# Nanobody substitutions against a HicA family toxin

The target is a bacterial HicA family toxin of a type II toxin-antitoxin system.

Target sequence: MSELPSVNPEACIKALQRAGFYVARQKGSHVQMRRDSPPPARTVPVPVSRKPLPRGTLRAILKLAGLTVEEFLELLK

Starting nanobody, numbered sequentially along its chain: QLQLVESGGGLVQAGGSMRLSCAASRNYKNYSDGWHRQAPGKQRELVAKILLMHIRYADSVKGRFTISRDNTKNTVYLQMNSLKVEDTAVYYCAARRIGPSQAYWGQGTQVTVSS

The two are predicted to dock like this:
């Protein structure tokens, strides 16, 4: 199992966009990312800050997005 | 179970073009797809991969090969242009459902590029 990297919110959002997510809205300190297809439809909040995402937060984001760490690493390339 | 069948391989002269097809036994729009190749005496290597809206190529094929998918035919293609002798290999397609899942592989199709 690959180790999760230190990732800024911007890079995470870009990776999610490559996975078909779009920015649905920004709500306070979070950007709401949504993907309607393929099923199931998913909504994933991503914190926006200058700091890298905490590892637990990134892990939760990937779980909500339905992505493995390996898929996420591919989407960062 | 998803079954994958490659076709389109054969003999081609260097500088030529060839299109490989990978037909799936059922709808797989929730899958990542890839083409890999294995030359004699070498390890299998990634050639091209589609993960949702993201496409990536091995450096050795960038600008010459194009991966694409036709969901109405459940088929993934690899268009290979400006072929070189070093592209000679058995080409395998692979698919994996997004998320934790097993990979499915085709049987392979031989591509031979003669000088």
């Amino acid at each position: 199992m690959s180790e999760l990297p230190s990732v800024n919110p911007e890079a995470c959002i870009k990776a999610l966009q490559r996975a078909g997510f779009y920015v649905a809205r920004q709500k306070g300190s979070h950007v709401q990312m949504r993907r309607d297809s393929p099923p199931p439809a998913r909504t994933v909040p991503v914190p926006v800050s200058r700091k890298p995402l905490p590892r637990g937060t990134l892990r939760a984001i990937l779980k909500l997005a339905g992505l493995t760490v390996e898929e996420f690493l591919e989407l960062l390339k | 179970q998803l079954q994958l069948v490659e076709s389109g391989g054969g003999l081609v002269q260097a500088g030529g073009s060839m299109r490989l097809s990978c037909a799936a036994s059922r709808n797989y729009k929730n899958y990542s797809d890839g083409w890999h190749r294995q030359a004699p005496g070498k390890q299998r290597e990634l050639v091209a991969k589609i993960l949702l809206m993201h496409i990536r190529y091995a450096d050795s094929v960038k600008g010459r090969f194009t991966i694409s998918r036709d969901n109405t035919k459940n088929t993934v293609y690899l268009q290979m242009n400006s072929l070189k002798v070093e592209d000679t290999a058995v080409y395998y397609c692979a698919a994996r459902r997004i998320g934790p899942s097993q990979a499915y592989w085709g049987q392979g199709t031989q591509v031979t590029v003669s000088s």

All structures and effects on binding are computed rather than measured, with each verdict resting on how a structure prediction model scores the interface.

## Trial 1: leucine 51 to threonine

The binder's Leu51, in CDR2, rests against target Glu71, Glu74 and Leu75. Threonine is predicted to impair binding, so the starting design remains the incumbent, the best so far. The variant has no reliably modelled position, but a shorter, more polar side chain probably covers this patch less well.

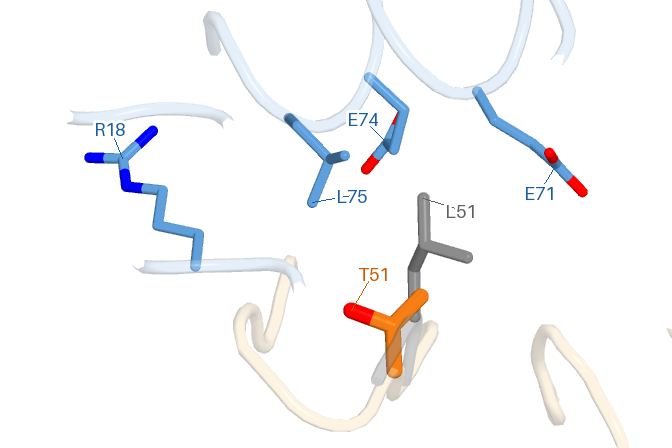
Leucine 51 to threonine is overlaid on the incumbent's pose, with the old side chain gray, the new one orange, and target Arg18, Glu71, Glu74 and Leu75 blue. Here and below, any dashes link polar atoms that lie close in one sampled model; the description keeps to bonds found in a majority of the models.

## Trial 2: lysine 29 to alanine and methionine 53 to proline

Binder Lys29, in CDR1, makes no consistent contact, while Met53, in CDR2, touches target Gly20 and hydrogen-bonds to Arg18, backbone to backbone. The pair brings a large predicted loss, leaving the binding mode uncertain. Proline lacks an amide hydrogen and restricts the backbone, which could break that bond, though neither substitution is isolated.

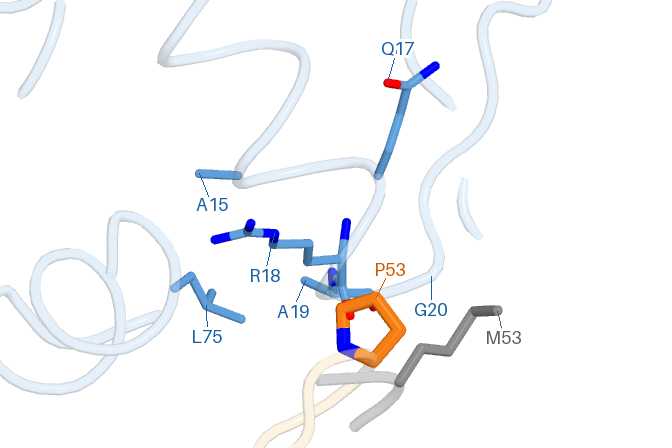
Methionine 53 to proline is overlaid near target Arg18, Ala19 and Gly20.

## Trial 3: lysine 49 to histidine and leucine 51 to histidine

Both CDR2 residues lie against target Glu74, and Leu51 also meets the target's Glu71 and Leu75. The variant is far inferior by the score and cannot be placed with confidence. Rigid, polar rings may fit this helical surface less well than aliphatic chains, but either substitution could be responsible.

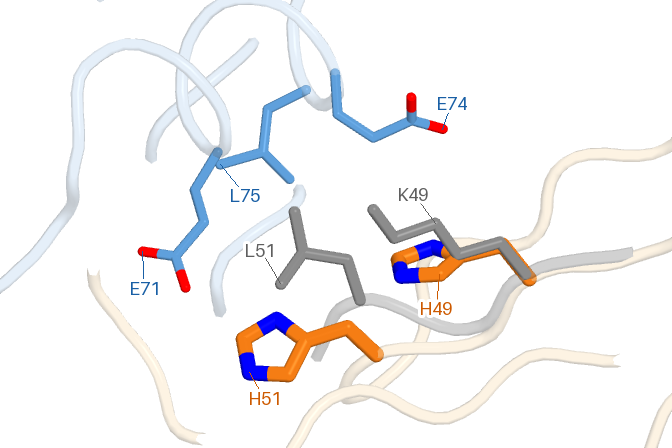
Histidines replacing Lys49 and Leu51 are overlaid beside target Glu71, Glu74 and Leu75.

## Trial 4: histidine 54 to tryptophan

In CDR2, His54 nestles among target Arg18, Glu74 and Leu75 and hydrogen-bonds to the Glu74 backbone. Tryptophan makes a poorer predicted binder. Its contacts are uncertain, but the double ring may be unable to reproduce histidine's hydrogen-bond geometry.

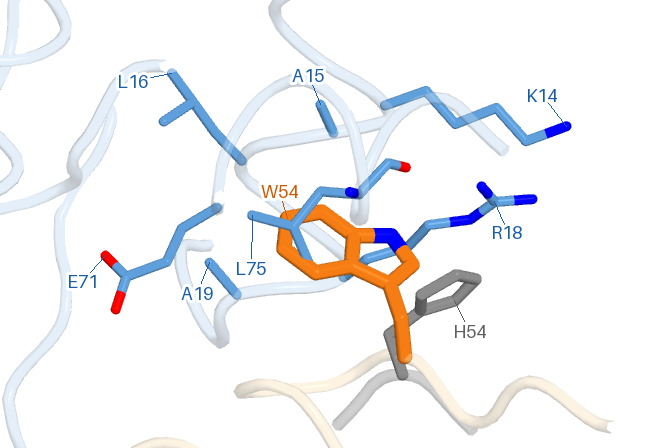
Histidine 54 to tryptophan is overlaid among target Arg18, Ala19, Glu71 and Leu75.

## Trial 5: glycine 99 to serine

The backbone of Gly99, in CDR3, hydrogen-bonds to target Glu71. Serine is computed to be strongly unfavorable, and no dependable complex emerges. Even a small side chain may crowd this approach, or disfavor a backbone shape that glycine adopts easily.

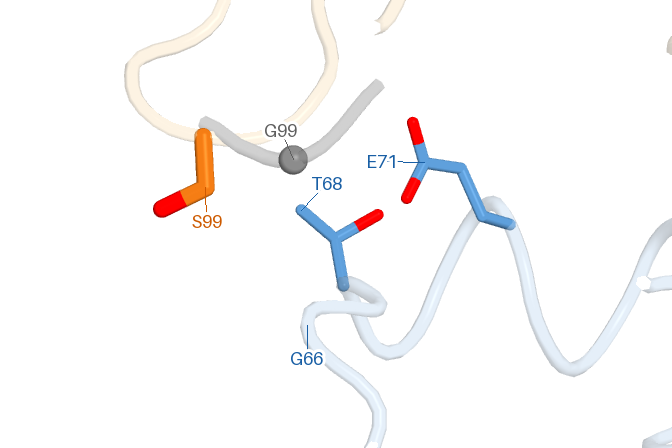
Glycine 99 to serine is overlaid near target Gly66, Thr68 and Glu71.

## Trial 6: methionine 53 to tyrosine and isoleucine 98 to tyrosine

Binder Met53 contacts target Gly20 and the Arg18 backbone, while Ile98, in CDR3, only grazes target Gly66, Leu67 and Glu71. Together, the substitutions are predicted to impair binding severely. The resulting interface is unclear, though one or both aromatic rings may be too bulky.

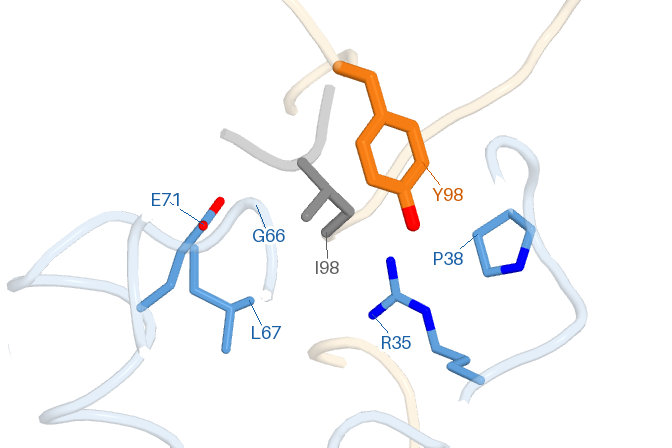
Isoleucine 98 to tyrosine is overlaid near target Arg35, Gly66, Leu67 and Glu71.

## Trial 7: glycine 99 to lysine

Binder Gly99 reaches target Glu71 through its backbone. With lysine, the design is far inferior by the score and has no trustworthy placement. A positive charge might seem suited to glutamate, but any attraction is apparently outweighed by the cost of accommodating a side chain.

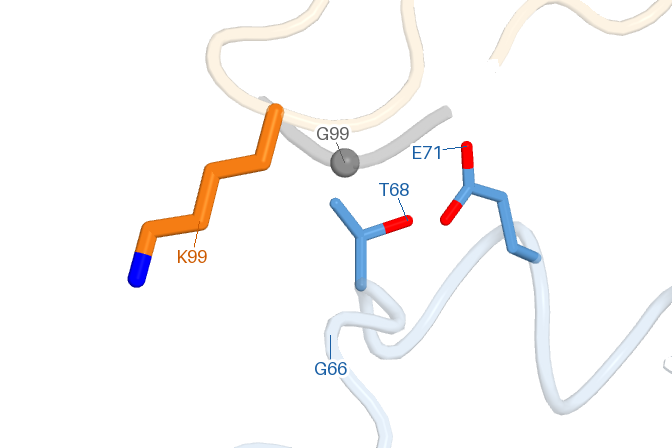
Glycine 99 to lysine is overlaid beside target Gly66, Thr68 and Glu71.

## Trial 8: asparagine 30 to tyrosine and leucine 52 to aspartate

Asn30 in CDR1 and Leu52 in CDR2 both lean on target Pro38, with the leucine also covering target Ala19. The predicted loss is large, and the new contacts cannot be assigned. Burying aspartate's charge against nonpolar residues is plausibly costly, although tyrosine may contribute.

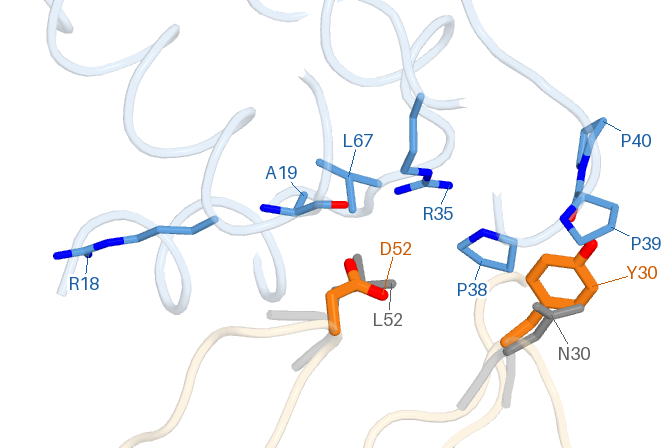
Leucine 52 to aspartate and asparagine 30 to tyrosine are overlaid near target Ala19, Arg35, Pro38 and Pro39.

## Trial 9: methionine 53 to leucine

Binder Met53 sits against target Gly20 and shares a backbone hydrogen bond with Arg18. Leucine is predicted to improve binding, and this variant becomes the incumbent. Leu53 keeps both interactions and adds packing against target Arg18. Its branched, less flexible side chain probably fits this surface more snugly.

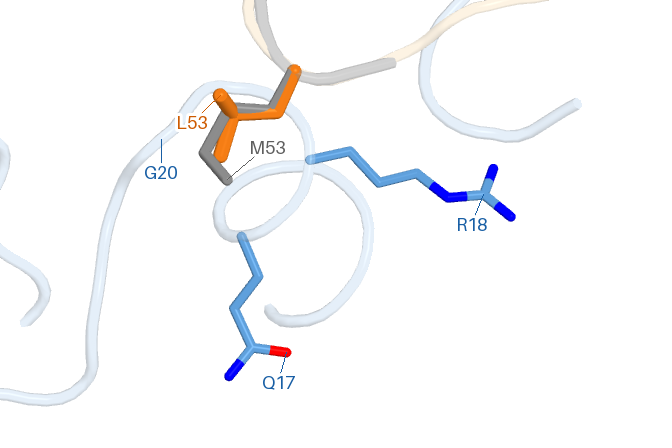
Methionine 53 to leucine is shown with target Gln17, Arg18 and Gly20.

## Trial 10: histidine 54 to tyrosine

The binder's His54 touches target Arg18, Glu74 and Leu75 while bonding to the Glu74 backbone. Tyrosine gives a much poorer predicted binder, without a convincing bound arrangement. Since the larger tryptophan costs less, ring shape and the placement of polar atoms probably matter beyond size alone.

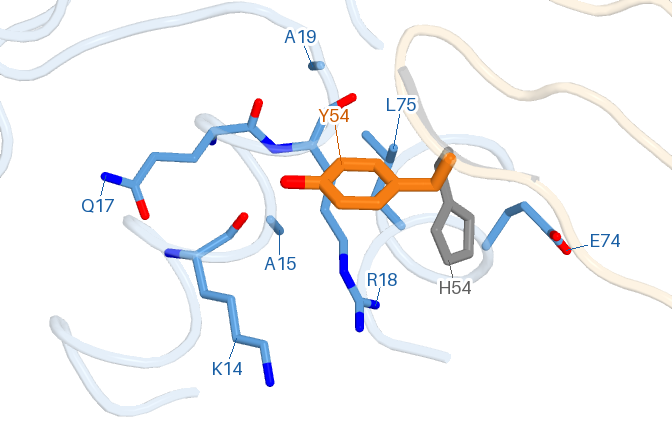
Histidine 54 to tyrosine is overlaid among target Arg18, Glu74 and Leu75.

## Trial 11: glycine 99 to histidine

A ring is added at binder Gly99, whose backbone bonds to target Glu71. The substitution is computed to be highly unfavorable. No reliable contacts can be read, but the result fits the idea that this part of CDR3 needs glycine's small size or flexibility.

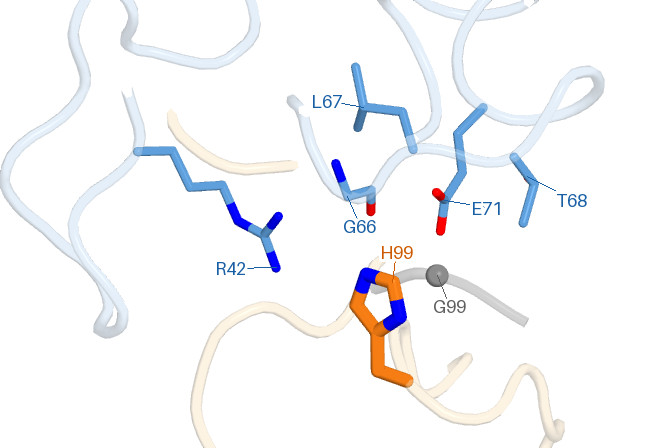
Glycine 99 to histidine is overlaid near target Arg42, Thr68 and Glu71.

## Trial 12: tyrosine 28 to isoleucine and histidine 54 to tyrosine

Tyr28, in CDR1, has no lasting target contact, whereas binder His54 engages target Arg18, Glu74 and Leu75. This combination is far inferior by the score, and its placement is doubtful. Tyrosine at position 54 produces a large predicted loss alone, so little can be inferred about Ile28.

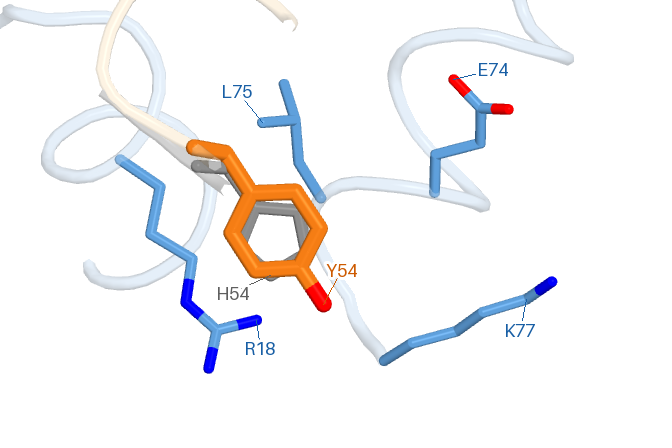
Histidine 54 to tyrosine is shown with target Arg18, Glu74, Leu75 and Lys77.

## Trial 13: histidine 54 to aspartate and isoleucine 98 to tyrosine

Binder His54 bonds to the backbone of target Glu74, while binder Ile98 skims target Gly66, Leu67 and Glu71. A large predicted loss follows, with no well-defined complex. Aspartate may lose the ring's packing and repel Glu74, but its effect cannot be separated from tyrosine's.

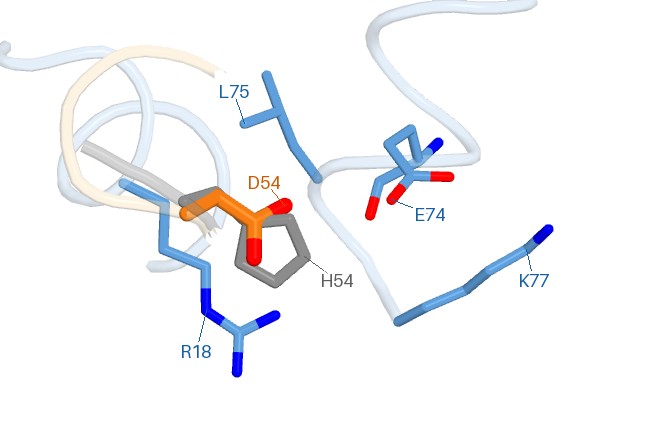
Histidine 54 to aspartate is overlaid beside target Arg18, Glu74, Leu75 and Lys77.

## Trial 14: asparagine 30 to tyrosine

The binder's Asn30 rests on target Pro38. On its own, tyrosine is computed to be unfavorable. Yet Tyr30 lies against target Pro38 and Pro39 and hydrogen-bonds to Ser37. These contacts do not explain the result, a reminder that touching more of the target need not improve a design.

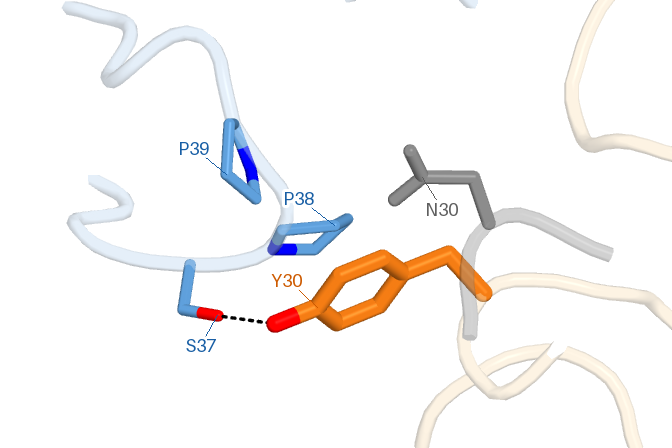
Asparagine 30 to tyrosine is shown with target Ser37, Pro38 and Pro39.

## Trial 15: glycine 99 to leucine

A hydrophobic side chain is placed where binder Gly99 hydrogen-bonds to target Glu71. It is predicted to impair binding sharply, leaving the nanobody's position unresolved. Small polar, charged, aromatic and aliphatic replacements all fare alike, suggesting that having any side chain is the problem.

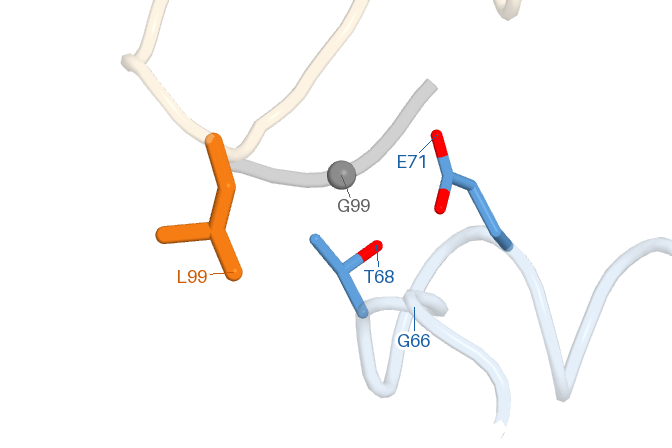
Glycine 99 to leucine is overlaid near target Gly66, Thr68 and Glu71.

## Trial 16: proline 100 to glycine

Pro100, in CDR3, presses against target Thr68. Glycine yields a predicted gain and joins Leu53 in the incumbent. Gly100 only brushes target Thr68 and Glu71, but binder Leu52 now reaches target Arg35, and binder His54 gains a hydrogen bond to target Glu74. Releasing proline's constraint may let CDR2 settle more closely.

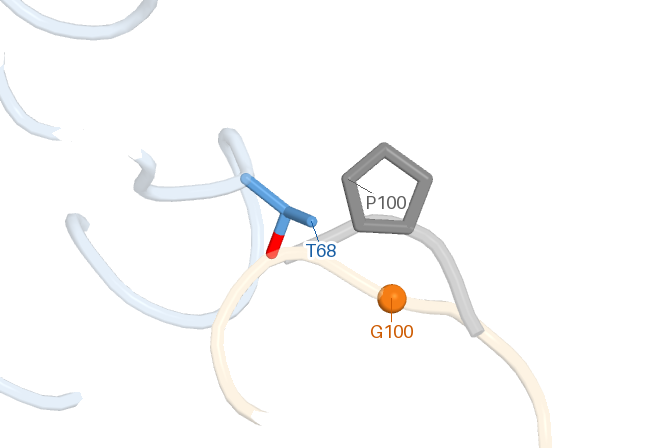
Proline 100 to glycine is shown with target Thr68.

## Trial 17: tyrosine 28 to isoleucine and lysine 29 to valine

In the incumbent, Tyr28 has no regular target partner and Lys29 makes only glancing contact with target Pro38. The variant is superior by the score, and both substitutions are kept. Val29 packs against that proline, while Ile28 still makes no steady contact. A compact nonpolar side chain plausibly suits the proline ring, though neither substitution can be credited alone.

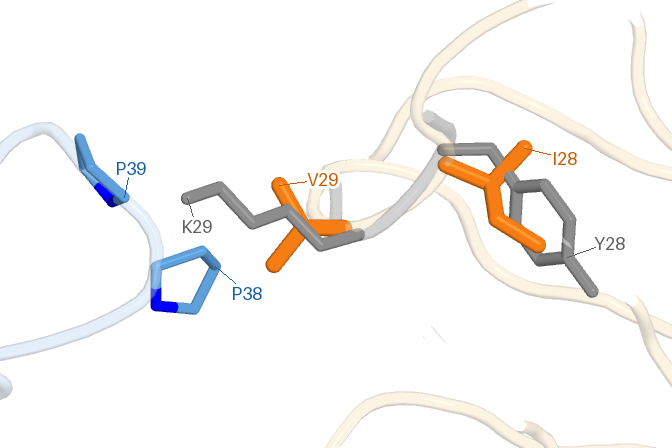
Lysine 29 to valine and tyrosine 28 to isoleucine are shown with target Pro38 and Pro39.

## What this target wants from a binder

The best design overall comes from trial 17 and is far superior to the start by the score, with a confidently modelled interface. It carries tyrosine 28 to isoleucine, lysine 29 to valine, methionine 53 to leucine and proline 100 to glycine.

Final sequence: QLQLVESGGGLVQAGGSMRLSCAASRNIVNYSDGWHRQAPGKQRELVAKILLLHIRYADSVKGRFTISRDNTKNTVYLQMNSLKVEDTAVYYCAARRIGGSQAYWGQGTQVTVSS

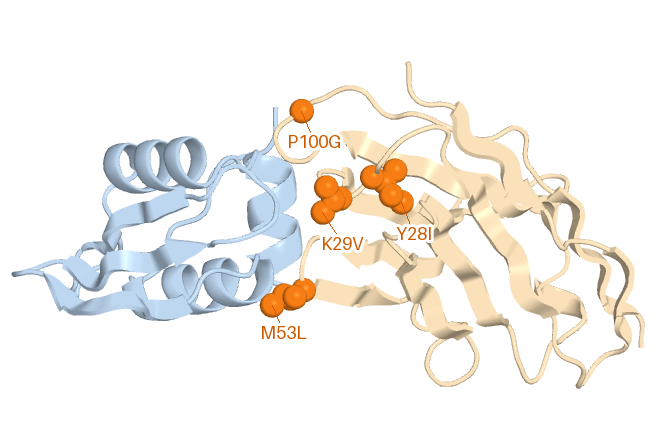
The final complex shows the target in pale blue and the binder in pale orange, with side chains that differ from the start as orange spheres.

The predictions favor an interface centered on aliphatic side chains in CDR2. Leu51 covers target Glu71, Glu74 and Leu75; Leu52 meets target Ala19, Arg35 and Pro38; and Leu53 lies on target Arg18 and Gly20. Histidine is preferred at binder position 54, where it hydrogen-bonds to target Glu74 and, like Leu53, pairs its backbone with that of target Arg18. Binder Lys49 and Arg56 also contact target Glu74, the arginine through a salt bridge.

In CDR1, the predictions favor Val29, introduced with Ile28, against target Pro38. They also favor keeping Asn30, which bonds to the backbone of target Pro39 in the final model. In CDR3, they favor glycine at both 99 and 100, with the Gly99 backbone bonded to target Glu71.

They argue against adding a side chain at binder position 99, enlarging the ring at 54, and placing threonine at 51 or tyrosine at 30. Histidine at 49 or 51, aspartate at 52 or 54, proline or tyrosine at 53 and tyrosine at 98 are also suspect, though each is tested only in a pair.